Side-chain preferences of an antibody against a DUF3630 family protein

A surface that mixes charged and hydrophobic groups poses a double problem: a binder must cover the nonpolar patches while compensating the charges it strips of water. The site considered here, on a DUF3630 family protein from Burkholderiaceae, is such a surface, with strands bearing aromatic side chains and loops carrying both acids and bases. The binder is an antibody Fv.

Target sequence: MNRDYLFYLKPPKAGPYSLDDLGDAPAPIGSCEDIKQNLASFFPAISWCESRHVPGAWFGTGPSEFQFTSEPDGQVLSFMASQIEARQVRRLVRELNLIALEVQHDVVFA

Starting design: VH: QVQLVQSGAEVKKPGASVKVSCKAFGYTFTNYAIHWVRQAPGQGLEWVGWIKPDNGDTNYAQKFQGRVTMTRDTSISTAYMELSRLRSDDTAVYYCARKNRAQPFYGIWGQGTMVTVSS VL: DIQMTQSPSSVSASVGDRVTIACRASESIFHFLNWYQQRPGKAPQLLIYAASNLKSGVPSRFSGSGSGTDFTLTINSLQPEDFATYYCQQIFDLPFTFGGGTKLEIK

Folding the sequences together gives this model.
Amino acid sequence: MNRDYLFYLKPPKAGPYSLDDLGDAPAPIGSCEDIKQNLASFFPAISWCESRHVPGAWFGTGPSEFQFTSEPDGQVLSFMASQIEARQVRRLVRELNLIALEVQHDVVFA
Amino acid sequence: QVQLVQSGAEVKKPGASVKVSCKAFGYTFTNYAIHWVRQAPGQGLEWVGWIKPDNGDTNYAQKFQGRVTMTRDTSISTAYMELSRLRSDDTAVYYCARKNRAQPFYGIWGQGTMVTVSS
Amino acid sequence: DIQMTQSPSSVSASVGDRVTIACRASESIFHFLNWYQQRPGKAPQLLIYAASNLKSGVPSRFSGSGSGTDFTLTINSLQPEDFATYYCQQIFDLPFTFGGGTKLEIK
Repeated sequence: MNRDYLFYLKPPKAGPYSLDDLGDAPAPIGSCEDIKQNLASFFPAISWCESRHVPGAWFGTGPSEFQFTSEPDGQVLSFMASQIEARQVRRLVRELNLIALEVQHDVVFA
Repeated sequence: QVQLVQSGAEVKKPGASVKVSCKAFGYTFTNYAIHWVRQAPGQGLEWVGWIKPDNGDTNYAQKFQGRVTMTRDTSISTAYMELSRLRSDDTAVYYCARKNRAQPFYGIWGQGTMVTVSS
Repeated sequence: DIQMTQSPSSVSASVGDRVTIACRASESIFHFLNWYQQRPGKAPQLLIYAASNLKSGVPSRFSGSGSGTDFTLTINSLQPEDFATYYCQQIFDLPFTFGGGTKLEIK
């Protein structure tokens, strides 16, 4: 069974990290377009669908799945990935300066 | 502690208006949208709309468009929902809830305000 | 509007049972689904967000699964405090619609 991961910009201080500690007003990772472009460099077959009435609510489909909802200014504070392998998570964490929380077991990838 | 505290129960006649308040504690009020959800007796939950307290922007469900007005007073960290031209099927508990920013859910709810509309 | 259909509308079960509640969306909402618990006379409380993510402090006997249009909430080893009504909510598109609710009764 695939695991679900929540990604955030790596905070400037050490953990412990939990969803509640990171999930309310974290620093932005980047714009909606930054997120889509960065993920496309790792996952070239992503098909993006936007909500009709909630600007900035996006879902990406492919071998892995991604979702996020941007702030009104276009900034993304967190995105979720599913159907993704741990090695791909570690690569995203390293190359995009993120942390990832494996949701079901509160495991942190930094 | 983070919480939302709502105004007390209201009894109104058809055709009147009601204004429910929702006061925020323990967080920066202007950083989070406030959503309003109602529940008629014995029924499910129904989304009414939201307000962004930083600039006052609103979005209302179509069935309430023209009858609902959401406002806020940032100096007292309070959101308001006013519903006009009340009718008996507006009888419900009205909740305010704070929308989480990073992941969209309602993590903090007010205690609810019963509004009864009867002739 | 995206319609959310819950089933069953009520269920009776014993302490220790496994209970499964279904929620179906009229169109794909991907993983933009939340589950709430509402005890009598109280405001709803979040259990699960993004279909499967357990909110901090929620007992691990609760779990959520599904994506697209078909979702389930499962309670393993039912406890007396789980007597409540459960609602799914889609948060993909406005208006944010809720399911009709499933009332869980402990027999």

All structures and effects described here come from computation, not from experiment. Residues are numbered sequentially along each chain, without an antibody numbering scheme. Each variant is made from, and compared with, the running best, initially the starting design.

Light E27Q alters a CDR-L1 glutamate that forms a salt bridge with target Arg52. Predicted affinity following the edit turns out far lower. The variant cannot be placed reliably on the target. Since glutamine keeps the shape of glutamate but not its charge, the ion pair is probably what matters.

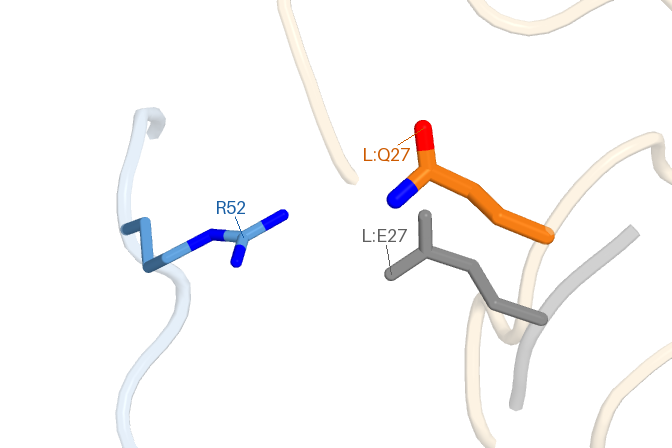
Light E27Q beside target Arg52, with the old side chain in gray, the new in orange and the target in blue. Only one of the repeated predictions is pictured each time, with dashes for its possible hydrogen bonds; a bond that most other predictions lack is treated as absent in the text.

Heavy N100D changes a CDR-H3 asparagine that only grazes target Asp24. Per the model, binding moves downward relative to the running best. The aspartate finds no stable partner, and heavy Arg98 loses its salt bridge to target Asp24, although other contacts appear. A new charge may unsettle this part of the loop.

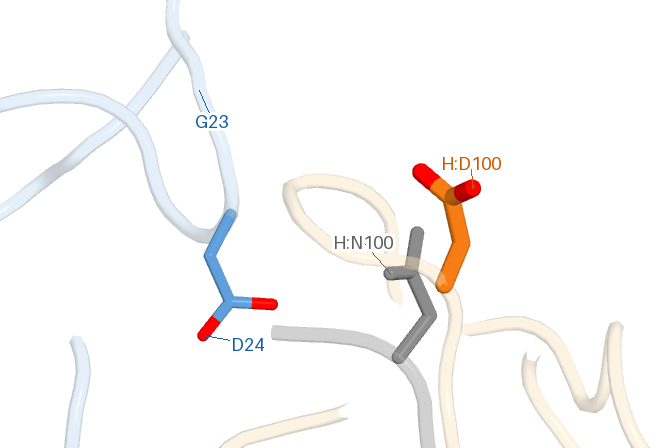
Heavy N100D near target Gly23 and Asp24.

Heavy R101Y replaces an arginine that lies against target Glu71 and Leu77 and pairs with the former's charge. The variant behaves in the model as a severely compromised binder. No dependable binding geometry emerges. Tyrosine offers bulk, but presumably cannot stand in for a flexible cation next to an acid.

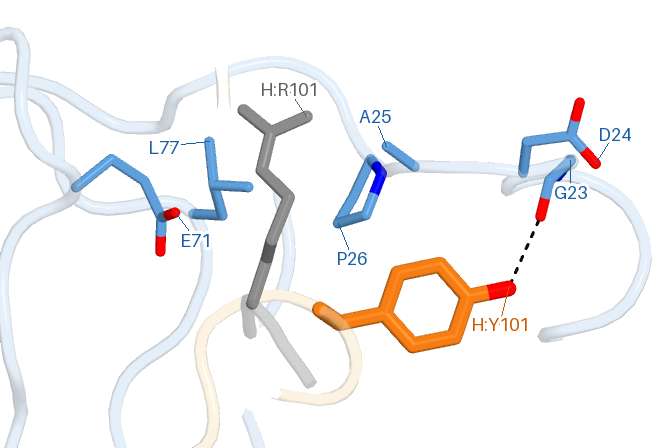
Heavy R101Y among target Asp24, Ala25, Pro26, Glu71 and Leu77.

Heavy N100R returns to the asparagine at the edge of target Asp24. Given this edit, the antibody is expected to bind far worse. Its position on the target becomes uncertain, so contacts offer no explanation. With both charges disfavored, a small neutral residue seems to suit this position despite the nearby acid.

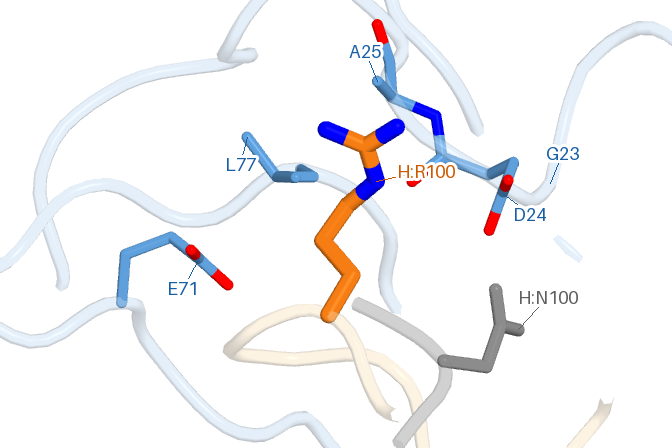
Heavy N100R, superimposed on the running best's pose, near target Asp24, Glu71 and Leu77.

Heavy K52I exchanges a CDR-H2 lysine that rests on target Pro72. Computed affinity turns out higher, and the edit is carried forward. Isoleucine keeps the proline contact, while heavy Tyr32 loses its packing and heavy Arg98 its salt bridge with target Asp24. A hydrocarbon side chain plausibly covers the proline ring without the cost of desolvating a charge.

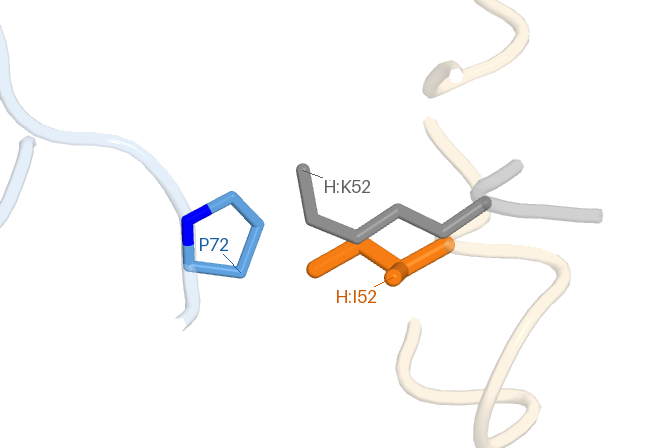
Heavy K52I beside target Pro72.

Light H31K replaces a CDR-L1 histidine that touches target Gln67 and Met80 and makes a backbone hydrogen bond to the glutamine. Modelled binding moves upward, and this edit joins heavy K52I in the running best. Lysine retains the backbone bond and methionine contact and adds a salt bridge to target Asp4, the likely source of the gain. The flanking light Phe30 and Phe32 also pack more extensively.

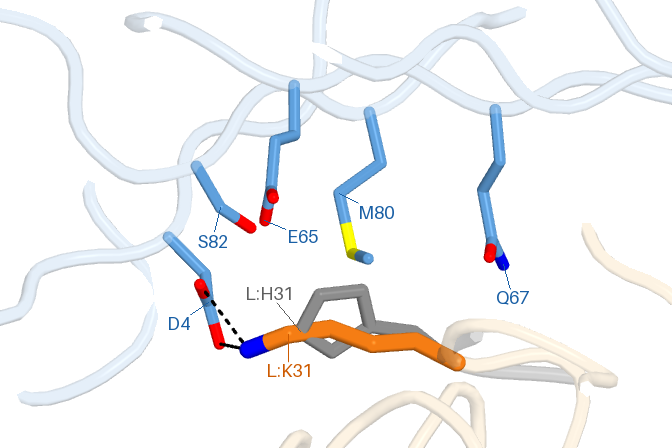
Light H31K with target Asp4, Gln67 and Met80.

Light S52K alters a CDR-L2 serine hydrogen-bonded to target Asp4. The variant is predicted to behave much like the running best, and serine stays. Lysine forms a salt bridge with that aspartate and a hydrogen bond to the backbone of target Asn2, while contacts elsewhere rearrange. A second cation may add little where light Lys31 already engages the acid.

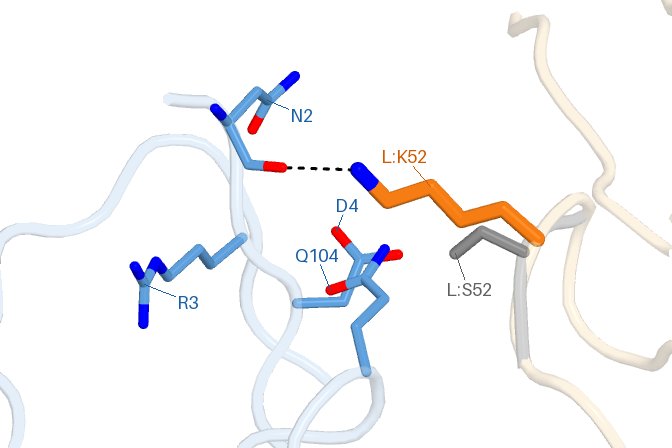
Light S52K with target Asn2, Arg3, Asp4 and Gln104.

Heavy Q103S shortens a CDR-H3 glutamine that leans on target Leu6 and hydrogen-bonds to target Ser78. With this edit, the antibody is predicted to bind much worse. Serine merely brushes target Tyr8, and heavy Arg101 loses contact with target Ala25 and Leu77. Glutamine's reach appears both to supply contacts and to steady the loop.

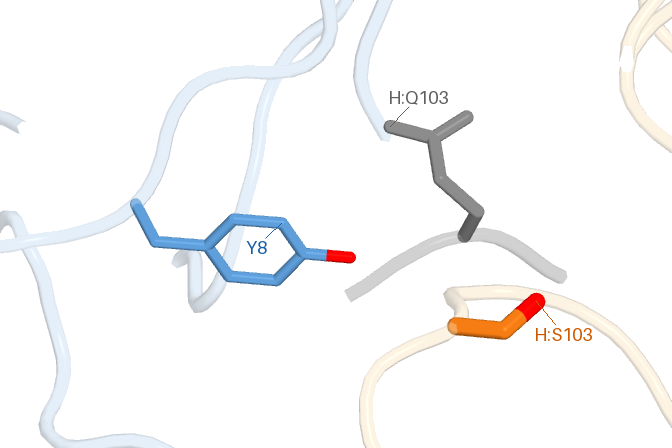
Heavy Q103S near target Tyr8, with the earlier binder superimposed on the new pose.

Light F96Y adds a hydroxyl to a CDR-L3 ring that sits against target Val54. Predicted affinity turns out essentially unchanged, and the edit is not kept. Tyrosine makes the same contact, suggesting that the ring does the work and the hydroxyl is simply tolerated.

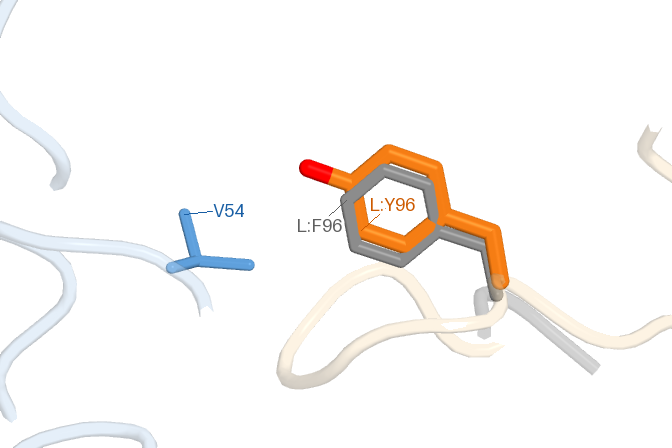
Light F96Y beside target Val54.

Light F30V removes a CDR-L1 ring that spans target Phe59, Glu65 and Gln67. Per the model, binding moves sharply downward. The complex no longer takes up a well-defined arrangement. Valine is hydrophobic too, but is probably too short to cover these strand residues as an aromatic face does.

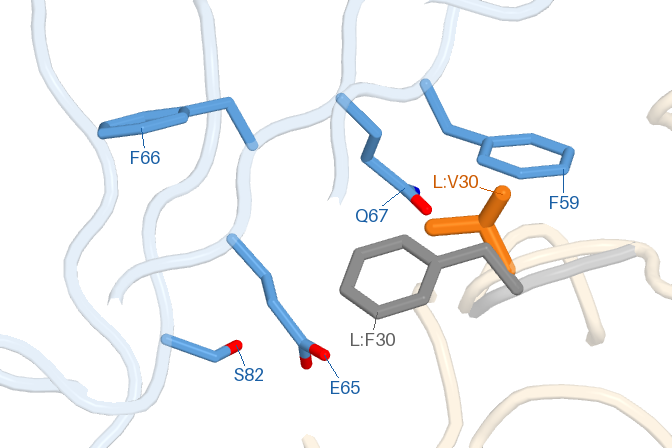
Light F30V, superimposed on the running best's pose, near target Phe59, Glu65 and Gln67.

Light L94T changes a CDR-L3 leucine in contact with target His53 and Val54. In the model the variant is about equivalent to the running best, which stands. Threonine only skims both residues, so close packing here seems to contribute little.

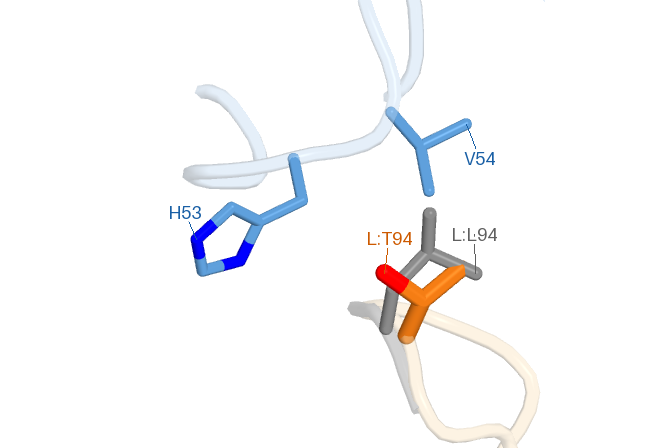
Light L94T beside target His53 and Val54.

Heavy Q103N takes one methylene from the glutamine that meets target Leu6 and Ser78. So edited, the antibody is expected to bind far worse. Asparagine hardly reaches either residue, and a new backbone hydrogen bond from heavy Ala102 to target Ser78 does not compensate. Together with the serine variant, this implies that polarity is insufficient without length.

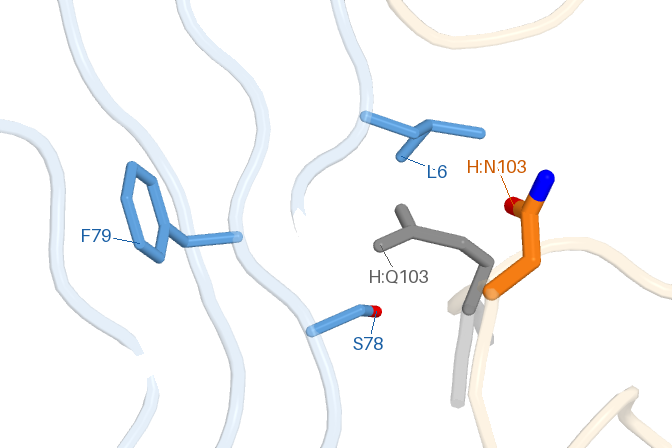
Heavy Q103N with target Leu6, Ser78 and Phe79.

Light L94I moves the branch point of the leucine lying against target His53 and Val54. Computed affinity turns out about the same, and leucine is retained. Isoleucine holds the histidine contact but not the valine contact, again suggesting a permissive position.

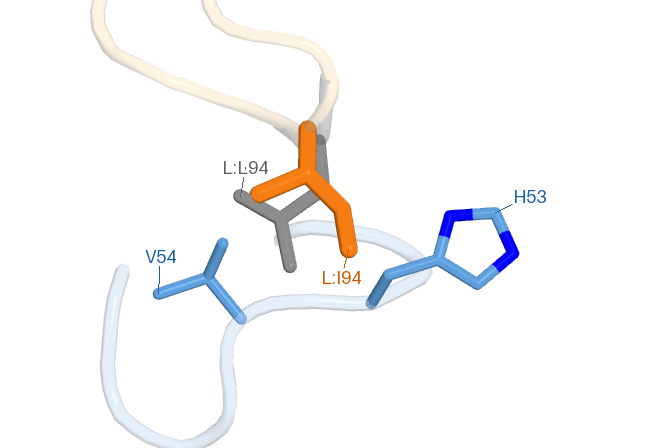
Light L94I beside target His53 and Val54.

Light S52H puts a ring in place of the serine bonded to target Asp4. Modelled binding moves neither appreciably up nor down, leaving the running best in place. Histidine preserves the hydrogen bond and also lies against the aspartate. As with lysine, gains and losses elsewhere may offset one another.

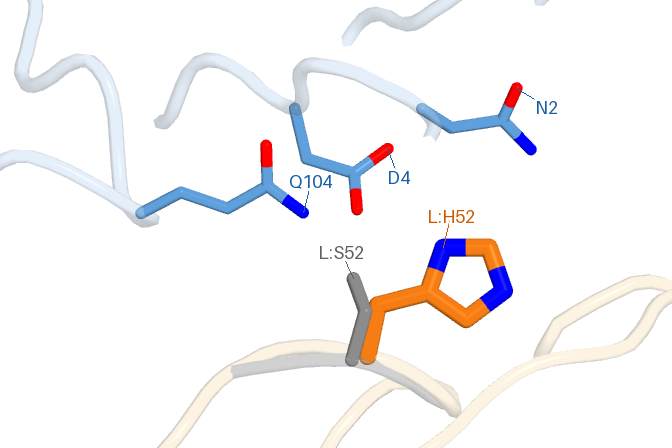
Light S52H with target Asn2, Asp4 and Gln104.

Heavy A102S adds a hydroxyl to a CDR-H3 alanine that touches target Pro26. The variant is predicted to be a roughly equivalent binder and is not adopted. Serine maintains the proline contact, probably because it is similarly small.

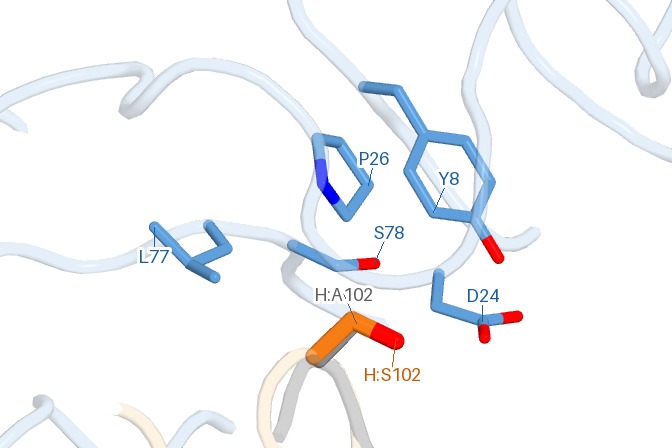
Heavy A102S with target Tyr8, Pro26, Leu77 and Ser78.

Heavy Y32L replaces a CDR-H1 tyrosine that now makes only glancing contact with target Asp24. Given leucine, the antibody is expected to bind much worse. The new side chain scarcely meets target Glu71, and heavy Arg101 loses both its packing and its salt bridge with that acid, which pairs with heavy Lys99 instead. The tyrosine may act indirectly, by holding CDR-H3 in position.

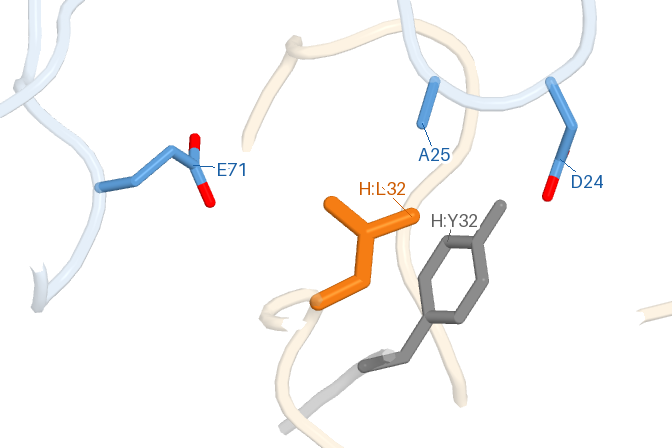
Heavy Y32L near target Asp24, Ala25 and Glu71.

The best design of the series carries heavy K52I and light H31K. It is predicted to bind far better than the start, and its interface is modelled with confidence.

Final design: VH: QVQLVQSGAEVKKPGASVKVSCKAFGYTFTNYAIHWVRQAPGQGLEWVGWIIPDNGDTNYAQKFQGRVTMTRDTSISTAYMELSRLRSDDTAVYYCARKNRAQPFYGIWGQGTMVTVSS VL: DIQMTQSPSSVSASVGDRVTIACRASESIFKFLNWYQQRPGKAPQLLIYAASNLKSGVPSRFSGSGSGTDFTLTINSLQPEDFATYYCQQIFDLPFTFGGGTKLEIK

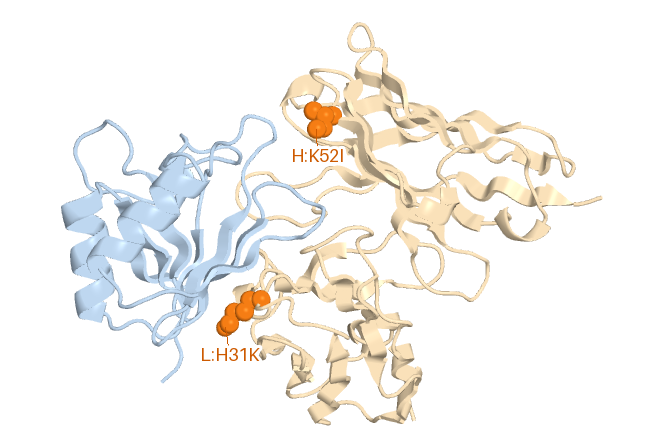
The final complex, with the target in pale blue, the antibody in pale orange, and heavy Ile52 and light Lys31 as orange spheres.

The predictions favor a binder that answers specific target charges: light Glu27 for target Arg52, light Lys31 for target Asp4, and heavy Arg101 for target Glu71. They also favor an aromatic ring at light position 30 over target Phe59, a nonpolar side chain at heavy position 52 against target Pro72, the full length of heavy Gln103 toward target Leu6 and Ser78, and heavy Tyr32 as a probable support. Light Phe32, Phe92 and Asp93 make broad modelled contacts, though no variant tests them.

Light positions 52, 94 and 96 and heavy position 102 accept the substitutions tried without clear predicted gain. What the predictions discourage is charging heavy Asn100, neutralizing light Glu27 or heavy Arg101, shortening heavy Gln103, or trading the rings of light Phe30 and heavy Tyr32 for smaller aliphatic side chains.